# Reviewing a minibinder against a Rhizobiaceae histidine kinase

A methionine on a surface loop marks the site on this Rhizobiaceae histidine kinase. Beside it runs a helix that presents an isoleucine and two leucines, with charged residues at either end of the patch.

Target sequence: MERNADQNLPLAGARILVAEDEILIALDMENAFRDAGADIVGPCMTLEAALDAARSEPLSLAVLDIRLGDGTTEDVSDMLAERGIPFLFYSGQALPDVMERKCNGAVVVNKPATQQDLVGAVASMLAA

Starting binder, 65 residues: SEEAFLRREIMRTAMLVMGDSADNRRRVSRFMDQMSLPKMRRSLAILEVALAEQRAEARARGLPQ

Co-folded model of the target and the binder:
Amino acid sequence: MERNADQNLPLAGARILVAEDEILIALDMENAFRDAGADIVGPCMTLEAALDAARSEPLSLAVLDIRLGDGTTEDVSDMLAERGIPFLFYSGQALPDVMERKCNGAVVVNKPATQQDLVGAVASMLAA
Amino acid sequence: SEEAFLRREIMRTAMLVMGDSADNRRRVSRFMDQMSLPKMRRSLAILEVALAEQRAEARARGLPQ
């Protein structure tokens, strides 16, 4: 029987890429995921940094804003899908049409979300 | 310079919002290293709003209602 209720680290052992360019959102996400036991790759504020990490880093999952810098994270999500790494979008906007068609069934968490909701969504995806 | 001013103000304000620690200073510094000047201006504005909201919430908890 697992006895971790008082030491609940639902993301222990996970390495999570965070692609987010708003400072408070990125820091809050980092806090939430670190408090839940994860290691963070990033947070990346540029598409170049996010794509480099998505291409080369060992990752359990990625949490992506839809937009980053001057563009969208479509290429980042393409790279993650190619590597078989699950990802979710954390956004205040709907997916652009092209991403919606490509990423049909992708998990989207709408801003604002509580830390508990965001951690829960990530944990659920890692358990699948 | 404006960049130096913004770096100093972002750091100061972020430490008030997040708590001042060596880890938090490193995290904020890494973010600032990725920021353009316009992003720094926006980030400082966002942090100032967050600090004001944090202070208003603290006052509301201390006020009899």
């Amino acid at each position: 029987m697992e006895r971790n209720a008082d030491q609940n680290l639902p993301l222990a052992g996970a390495r999570i890429l965070v692609a987010e360019d708003e400072i408070l959102i990125a820091l809050d996400m980092e806090n939430a995921f670190r408090d839940a036991g994860a290691d963070i790759v990033g947070p990346c504020m540029t598409l170049e940094a996010a794509l480099d990490a998505a291409r080369s880093e060992p990752l359990s999952l990625a949490v992506l804003d839809i937009r980053l810098g001057d563009g969208t994270t479509e290429d980042v999500s393409d790279m993650l899908a190619e590597r078989g790494i699950p990802f979710l979008f954390y956004s205040g906007q709907a997916l652009p049409d092209v991403m919606e068609r490509k990423c049909n069934g992708a998990v989207v968490v709408n801003k604002p979300a509580t830390q508990q909701d965001l951690v829960g969504a990530v944990a659920s995806m890692l358990a699948a | 310079s404006e960049e130096a001013f913004l770096r100093r103000e972002i750091m100061r304000t972020a430490m008030l919002v997040m708590g001042d620690s060596a880890d938090n200073r490193r995290r904020v510094s890494r973010f600032m290293d990725q920021m353009s000047l316009p992003k720094m201006r926006r980030s400082l504005a966002i942090l100032e709003v967050a600090l004001a909201e944090q202070r208003a919430e603290a006052r509301a908890r201390g006020l009899p209602q």

Every structure here, and every gain, loss or unchanged result, is computed rather than measured.

In the starting design, the binder's second helix lies across target Leu27, Pro43 and Met45, while its third helix meets target Asp21, Ile23 and Leu24. Each mutant is built from the best design so far, called the template, and compared with it.

## Val17Ile

Val17, in the binder's first helix, only grazes target Leu24. With isoleucine in its place, predicted affinity is essentially unchanged. The larger side chain finds no lasting contact with the target, and the template keeps valine.

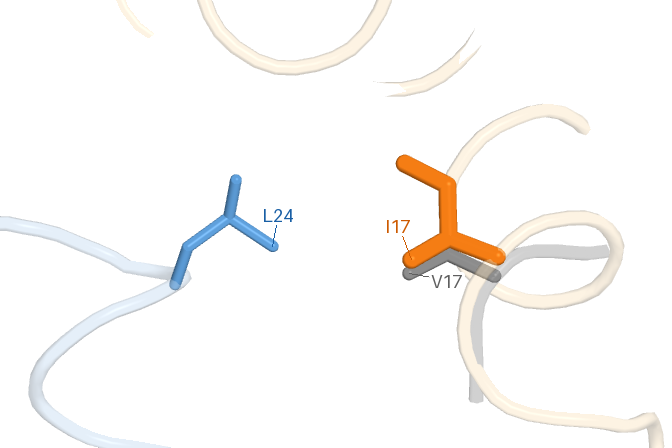
Val17Ile beside target Leu24, with the old side chain in gray, the new one in orange and target residues in blue. In every panel, a dashed line is a polar contact in that particular model; the discussion ignores those that don't recur across predictions.

## Leu47Tyr

Tyrosine replaces Leu47, a third-helix residue that rests against target Ile23 and Leu24. The substitution is predicted to impair binding severely. The mutant cannot be placed reliably on the target, perhaps because the bulky ring does not fit against these aliphatic side chains. Leucine stays.

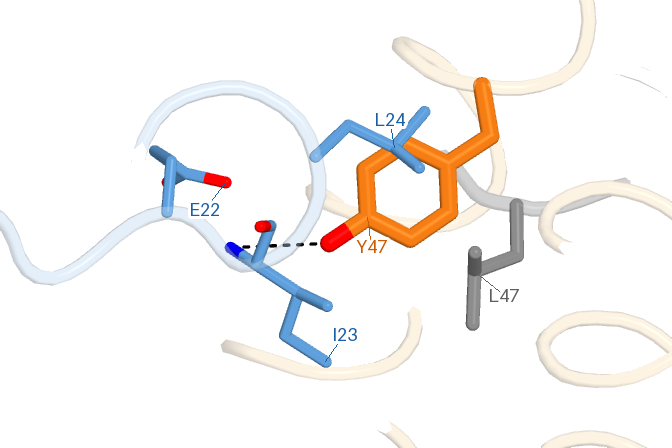
Leu47Tyr with target Glu22, Ile23 and Leu24.

## Gln34Tyr

Gln34, in the binder's second helix, hydrogen-bonds to the backbone of target Pro43 and Met45 and also leans on that methionine. The tyrosine mutant is far less likely to bind, by the model, and is dropped. No dependable binding geometry emerges. A rigid phenol probably cannot reproduce the amide's bonds to the loop.

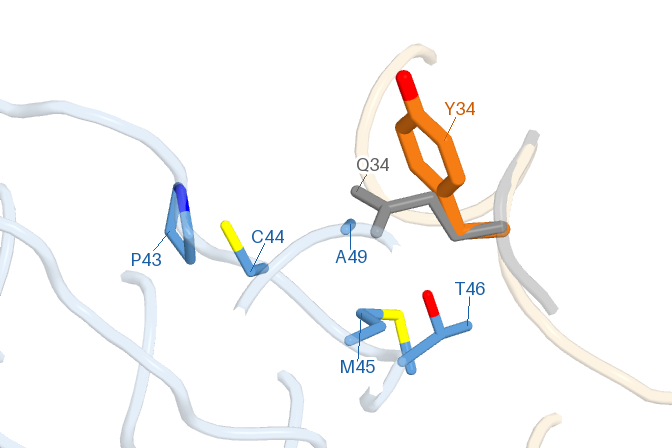
Gln34Tyr with target Pro43, Cys44, Met45, Thr46 and Ala49.

## Lys39Leu

In the binder's third helix, Lys39 forms a salt bridge with target Asp21, hydrogen-bonds to its backbone and lies against both it and target Met45. When leucine takes over, predicted affinity increases greatly, and this mutant becomes the template.

Leu39 only brushes those two residues, while binder Arg42 now forms a salt bridge with target Asp21. The contacts do not fully explain so large a gain. One possibility is that stripping water from the lysine's charge costs more than its polar bonds repay.

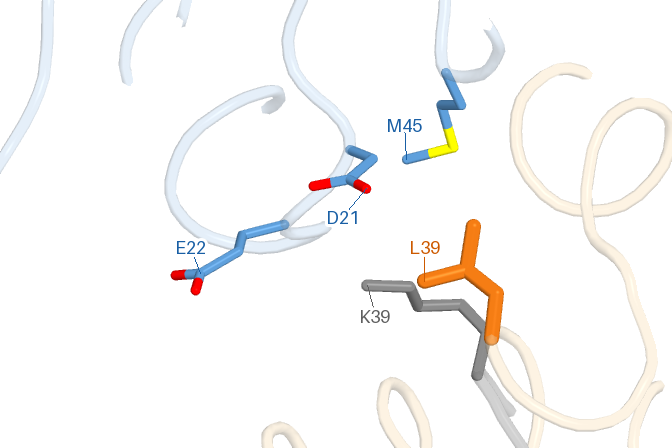
Lys39Leu with target Asp21, Glu22 and Met45.

## Arg27Phe

Arg27, in the binder's second helix, lies along target Leu27 and Glu30. It makes a salt bridge with that glutamate and hydrogen-bonds to target Asn31 and the Leu27 backbone, despite the like charge of target Arg34 nearby. The phenylalanine mutant underperforms badly in silico and is not kept.

The ring contacts target Ala26, Leu27, Glu30 and Pro43 but makes none of the polar bonds. Packing shifts around binder Phe31 and Met35, and binder Asp23 loses its salt bridge to target Arg34. Nonpolar contact appears to be a poor exchange for this polar network.

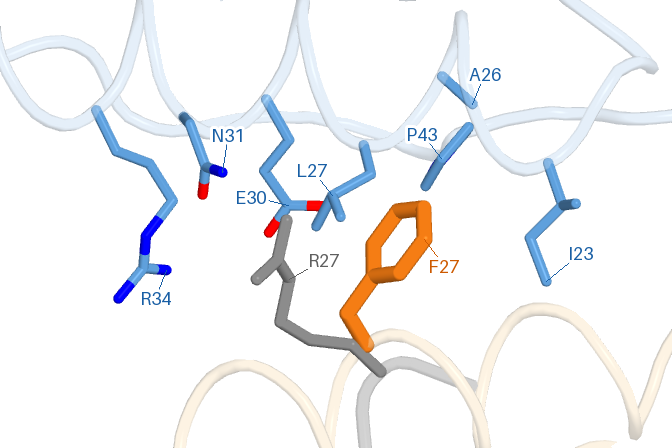
Arg27Phe among target residues including Ala26, Leu27, Glu30, Asn31, Arg34 and Pro43.

## Phe31Leu

Phe31 reaches from the binder's second helix to target Ile23, Ala26, Leu27, Pro43 and Met45. Changing it to leucine is predicted to improve binding, so the template now carries Lys39Leu/Phe31Leu.

Leu31 retains only target Leu27, Pro43 and Met45. The salt bridges from binder Arg30 to target Glu30 and from binder Arg42 to target Asp21 also disappear. Since contacts are lost, the gain may reflect an easier fit of the smaller side chain between the target's helix and loop.

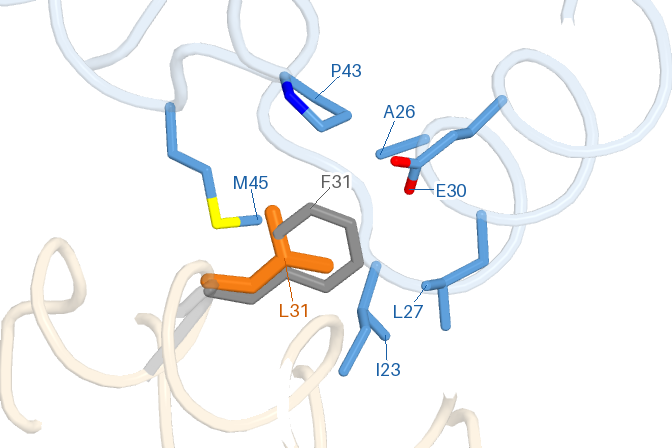
Phe31Leu with target Ile23, Ala26, Leu27, Glu30, Pro43 and Met45.

## Arg27Tyr

Binder Arg27, still bonded to target Leu27, Glu30 and Asn31, becomes tyrosine. Predicted affinity decreases sharply, and arginine stays. Tyr27 sits against target Leu27, Glu30 and Pro43 without hydrogen bonding, and binder Asp23 again parts from target Arg34. A hydroxyl apparently cannot stand in for a charged group with several hydrogen-bond donors.

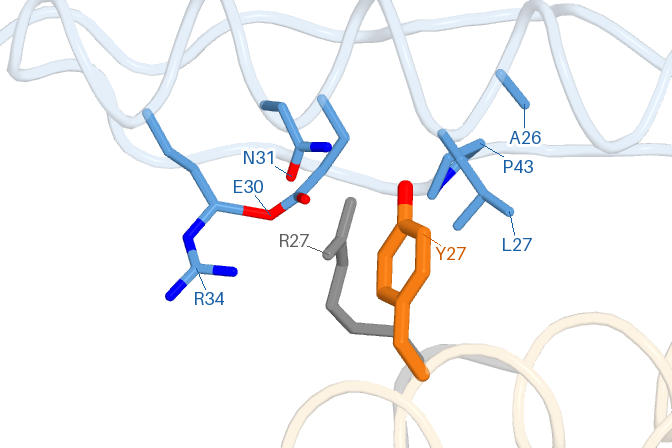
Arg27Tyr with target Ala26, Leu27, Glu30, Asn31, Arg34 and Pro43.

## Arg27Glu

Glutamate reverses the charge of binder Arg27, the partner of target Glu30. By the model, this mutant is much less likely to bind, and it is set aside. Its position on the target is uncertain. Repulsion from Glu30, added to the loss of arginine's hydrogen bonds, is a plausible cause.

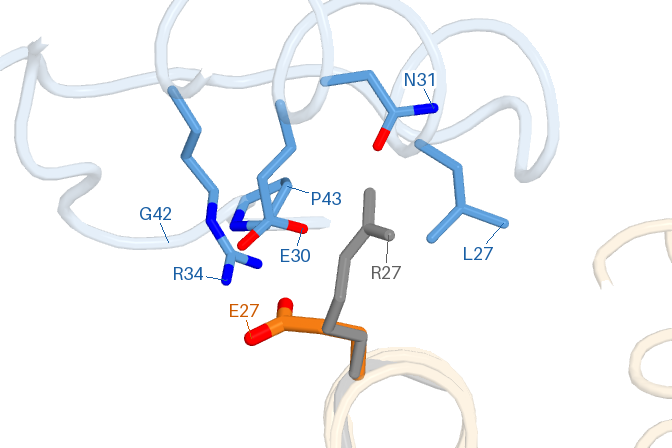
Arg27Glu laid onto the template's pose, with target Leu27, Glu30, Asn31, Arg34, Gly42 and Pro43.

## Arg27Asp

Aspartate puts a shorter acid where binder Arg27 reaches target Glu30 and Asn31. It is predicted to impair binding heavily, leaving the template as it is. The binder docks differently, with Asp27 against target Leu24, which suggests that arginine helps set the orientation of the complex.

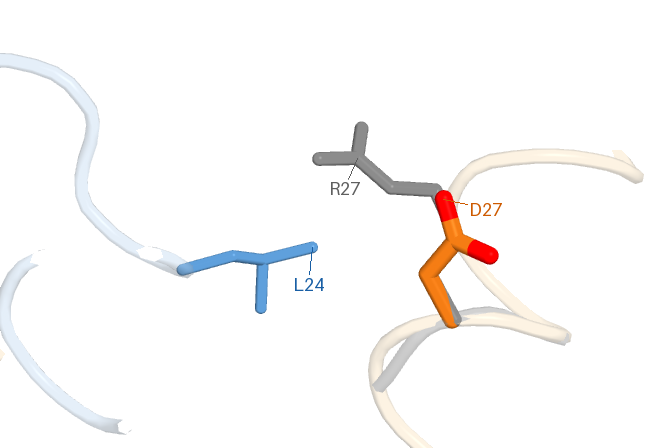
Arg27Asp with target Leu24, the template laid onto the mutant's pose.

## Leu39Val

Binder Leu39, in light contact with target Asp21 and Met45, is shortened to valine. The mutant performs about as well as the template in silico, and leucine is retained. Valine skims the same residues, so the earlier gain here may owe more to removing lysine than to leucine's particular shape.

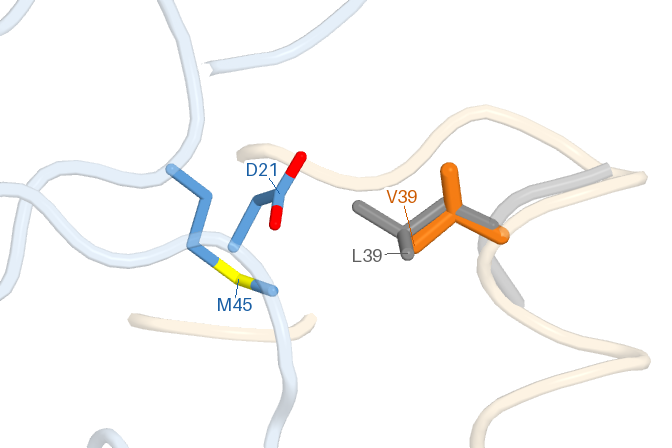
Leu39Val with target Asp21 and Met45.

## Leu47Val

Valine replaces binder Leu47 opposite target Ile23 and Leu24. Predicted affinity holds about level, and the template is unchanged. Both contacts survive, so a smaller aliphatic side chain seems sufficient where tyrosine fares poorly.

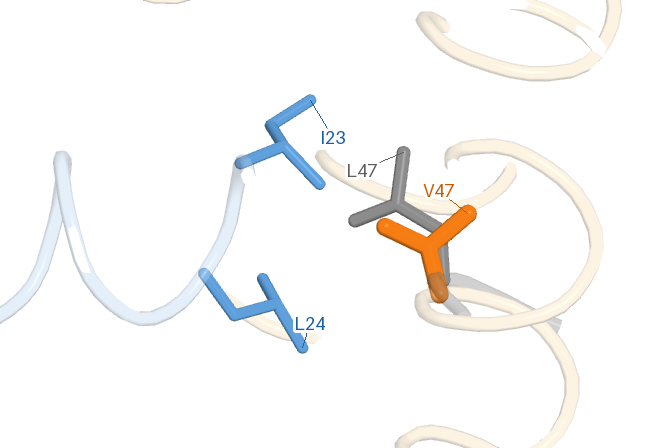
Leu47Val with target Ile23 and Leu24.

## Arg30Lys

Arg30, in the binder's second helix, makes only glancing contact with target Gly42. The lysine mutant is about as likely to bind, by the model, and is not carried forward. Lys30 gains a hydrogen bond to the Gly42 backbone, but this may be worth little more than the bonds to water it replaces.

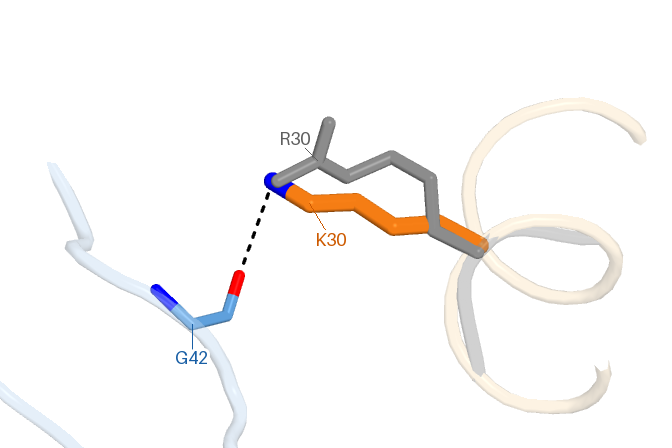
Arg30Lys with target Gly42.

## Val28Ala

Val28 presses on target Leu27 from the binder's second helix. On trimming it to alanine, predicted affinity decreases steeply, so valine stays. Ala28 scarcely reaches the leucine, and a new contact between binder Met18 and target Leu24 does not compensate. The missing methyl groups probably leave a gap in the hydrophobic interface.

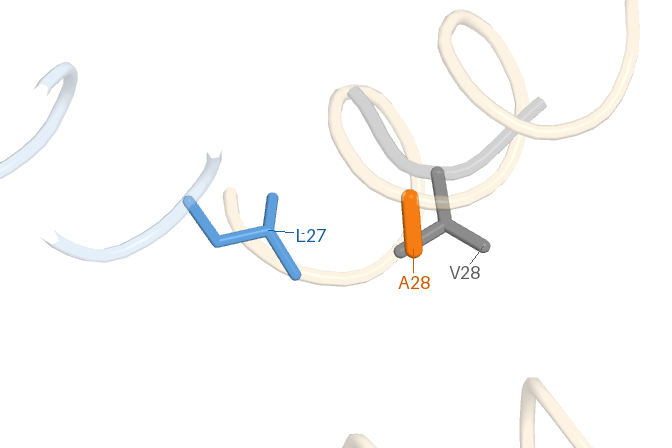
Val28Ala with target Leu27.

## Ile46Leu

Ile46, in the binder's third helix, nestles against target Glu22 and Leu24. Its isomer leucine underperforms in silico and is not adopted. Both contacts become marginal. With size unchanged, the likely difference is that isoleucine's branch near the backbone places its bulk better.

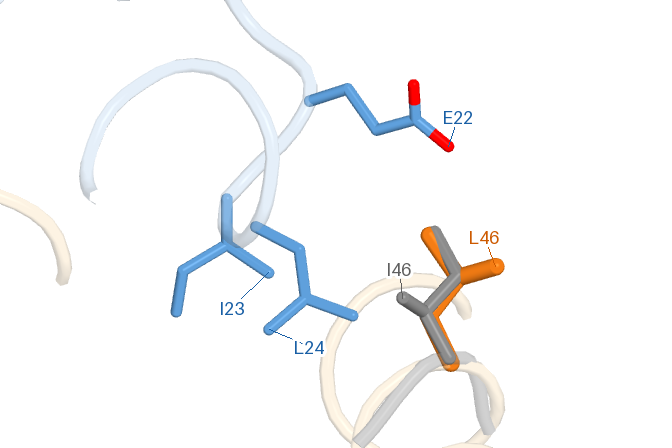
Ile46Leu with target Glu22, Ile23 and Leu24.

## Gln34Tyr, revisited

In the current template, binder Gln34 bonds to the backbone of target Pro43 and Met45 and lies against Cys44 and Met45. Tyrosine is again predicted to impair binding, though by a smaller margin, and glutamine stays. Tyr34 only skirts target Met45 and Thr46, with no backbone bonds, supporting the idea that the amide fastens the binder to this loop.

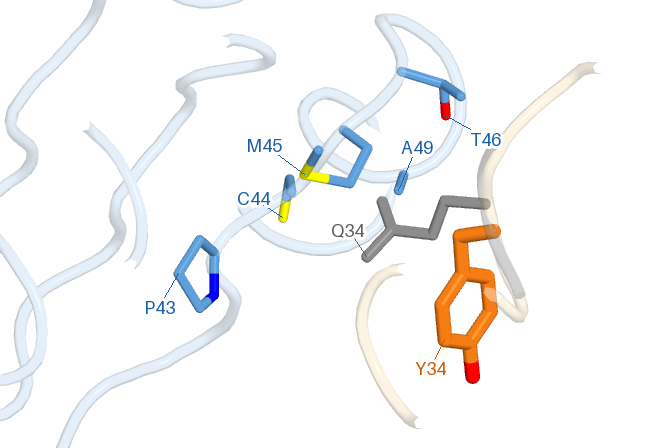
Gln34Tyr beside target Pro43, Cys44, Met45, Thr46 and Ala49.

## Leu31Ser

Serine replaces binder Leu31 amid target Leu27, Pro43 and Met45. The mutant is far less likely to bind, by the model, and is discarded. No trustworthy arrangement of the complex is found. Leucine's advantage over phenylalanine does not extend to a small polar residue, which presumably leaves this hydrophobic space unfilled.

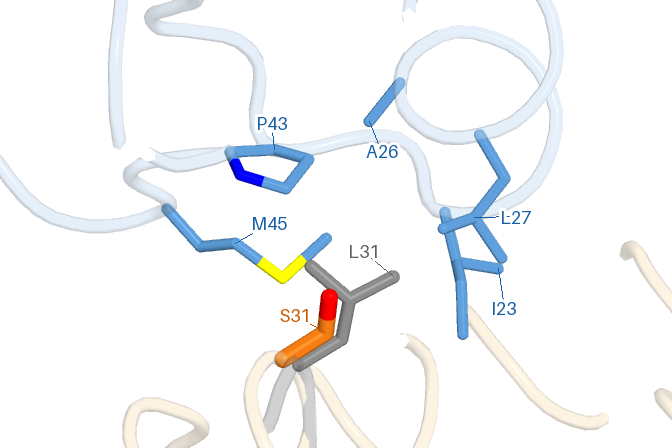
Leu31Ser with target Ile23, Ala26, Leu27, Pro43 and Met45.

## Ile10Lys

Ile10, in the binder's first helix, just reaches target Ile23. With lysine there, predicted affinity decreases greatly, and the template keeps isoleucine.

Lys10 has the same faint contact, but the interface changes elsewhere. Binder Val17 and Met18 settle on target Leu24, and binder Val28 on target Ile23. Binder Asp23 loses its salt bridge to target Arg34, while binder Arg27 and Ser43 lose their packing against target Glu30 and Ile23, respectively. A charge at this position may disturb how the binder's own helices fit together.

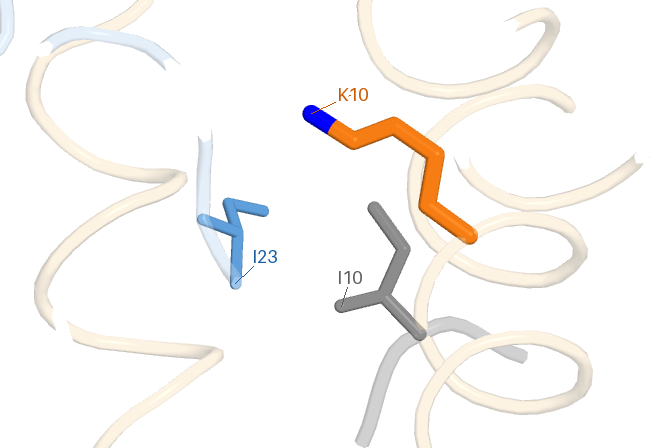
Ile10Lys with target Ile23.

## Leu47Glu

Binder Leu47, which covers target Ile23 and Leu24, becomes glutamate. This mutant underperforms in silico, so leucine remains. Glu47 keeps only the Leu24 contact. Binder Val17 and Met18 gain contact with target Leu24, and binder Leu31 with target Ile23, but binder Asp23, Arg27 and Ser43 suffer the same losses as in Ile10Lys. A carboxylate is probably costly to hold against this nonpolar patch.

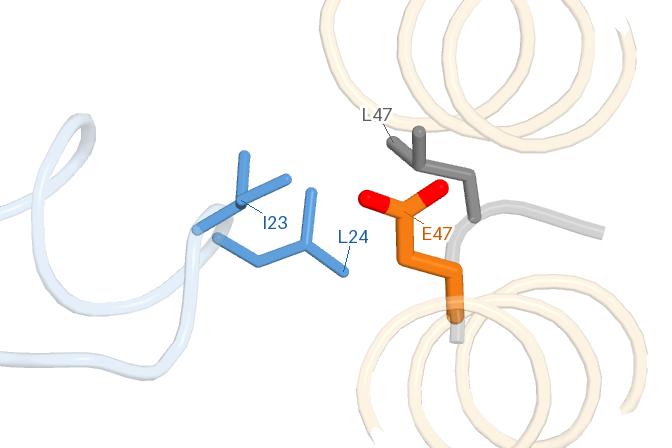
Leu47Glu with target Ile23 and Leu24.

## The resulting design and the target's preferences

The best design is Lys39Leu/Phe31Leu, which far outperforms the starting binder in silico and has a confidently modelled interface.

Final sequence: SEEAFLRREIMRTAMLVMGDSADNRRRVSRLMDQMSLPLMRRSLAILEVALAEQRAEARARGLPQ

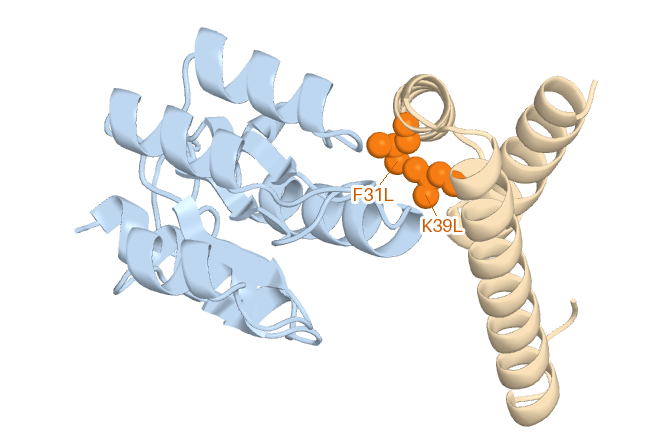
The whole final complex, with the target in pale blue, the binder in pale orange and the Lys39Leu/Phe31Leu side chains as orange spheres.

The predictions favor aliphatic side chains over target Ile23, Leu24, Leu27 and Met45. On the binder, that means leucine rather than phenylalanine or serine at 31, valine rather than alanine at 28, isoleucine rather than leucine at 46, and leucine or valine at 47. Binder Met18, Met35 and Ser43 also cover this surface, though no substitution tests them.

Around that patch, the predictions favor two polar anchors on the binder: Arg27 facing target Glu30 and Asn31, and Gln34 facing the backbone of target Pro43 and Met45. The salt bridge from binder Asp23 to target Arg34 is absent in several poorer mutants, but its own contribution is not isolated. Binder position 39 does better with leucine or valine than with lysine, even beside target Asp21, while conservative substitutions at binder positions 17 and 30 make little difference.

By the same predictions, a binder should avoid aromatic or acidic residues at 27, tyrosine at 34 or 47, very small side chains at 28 or 31, lysine at 10 and glutamate at 47.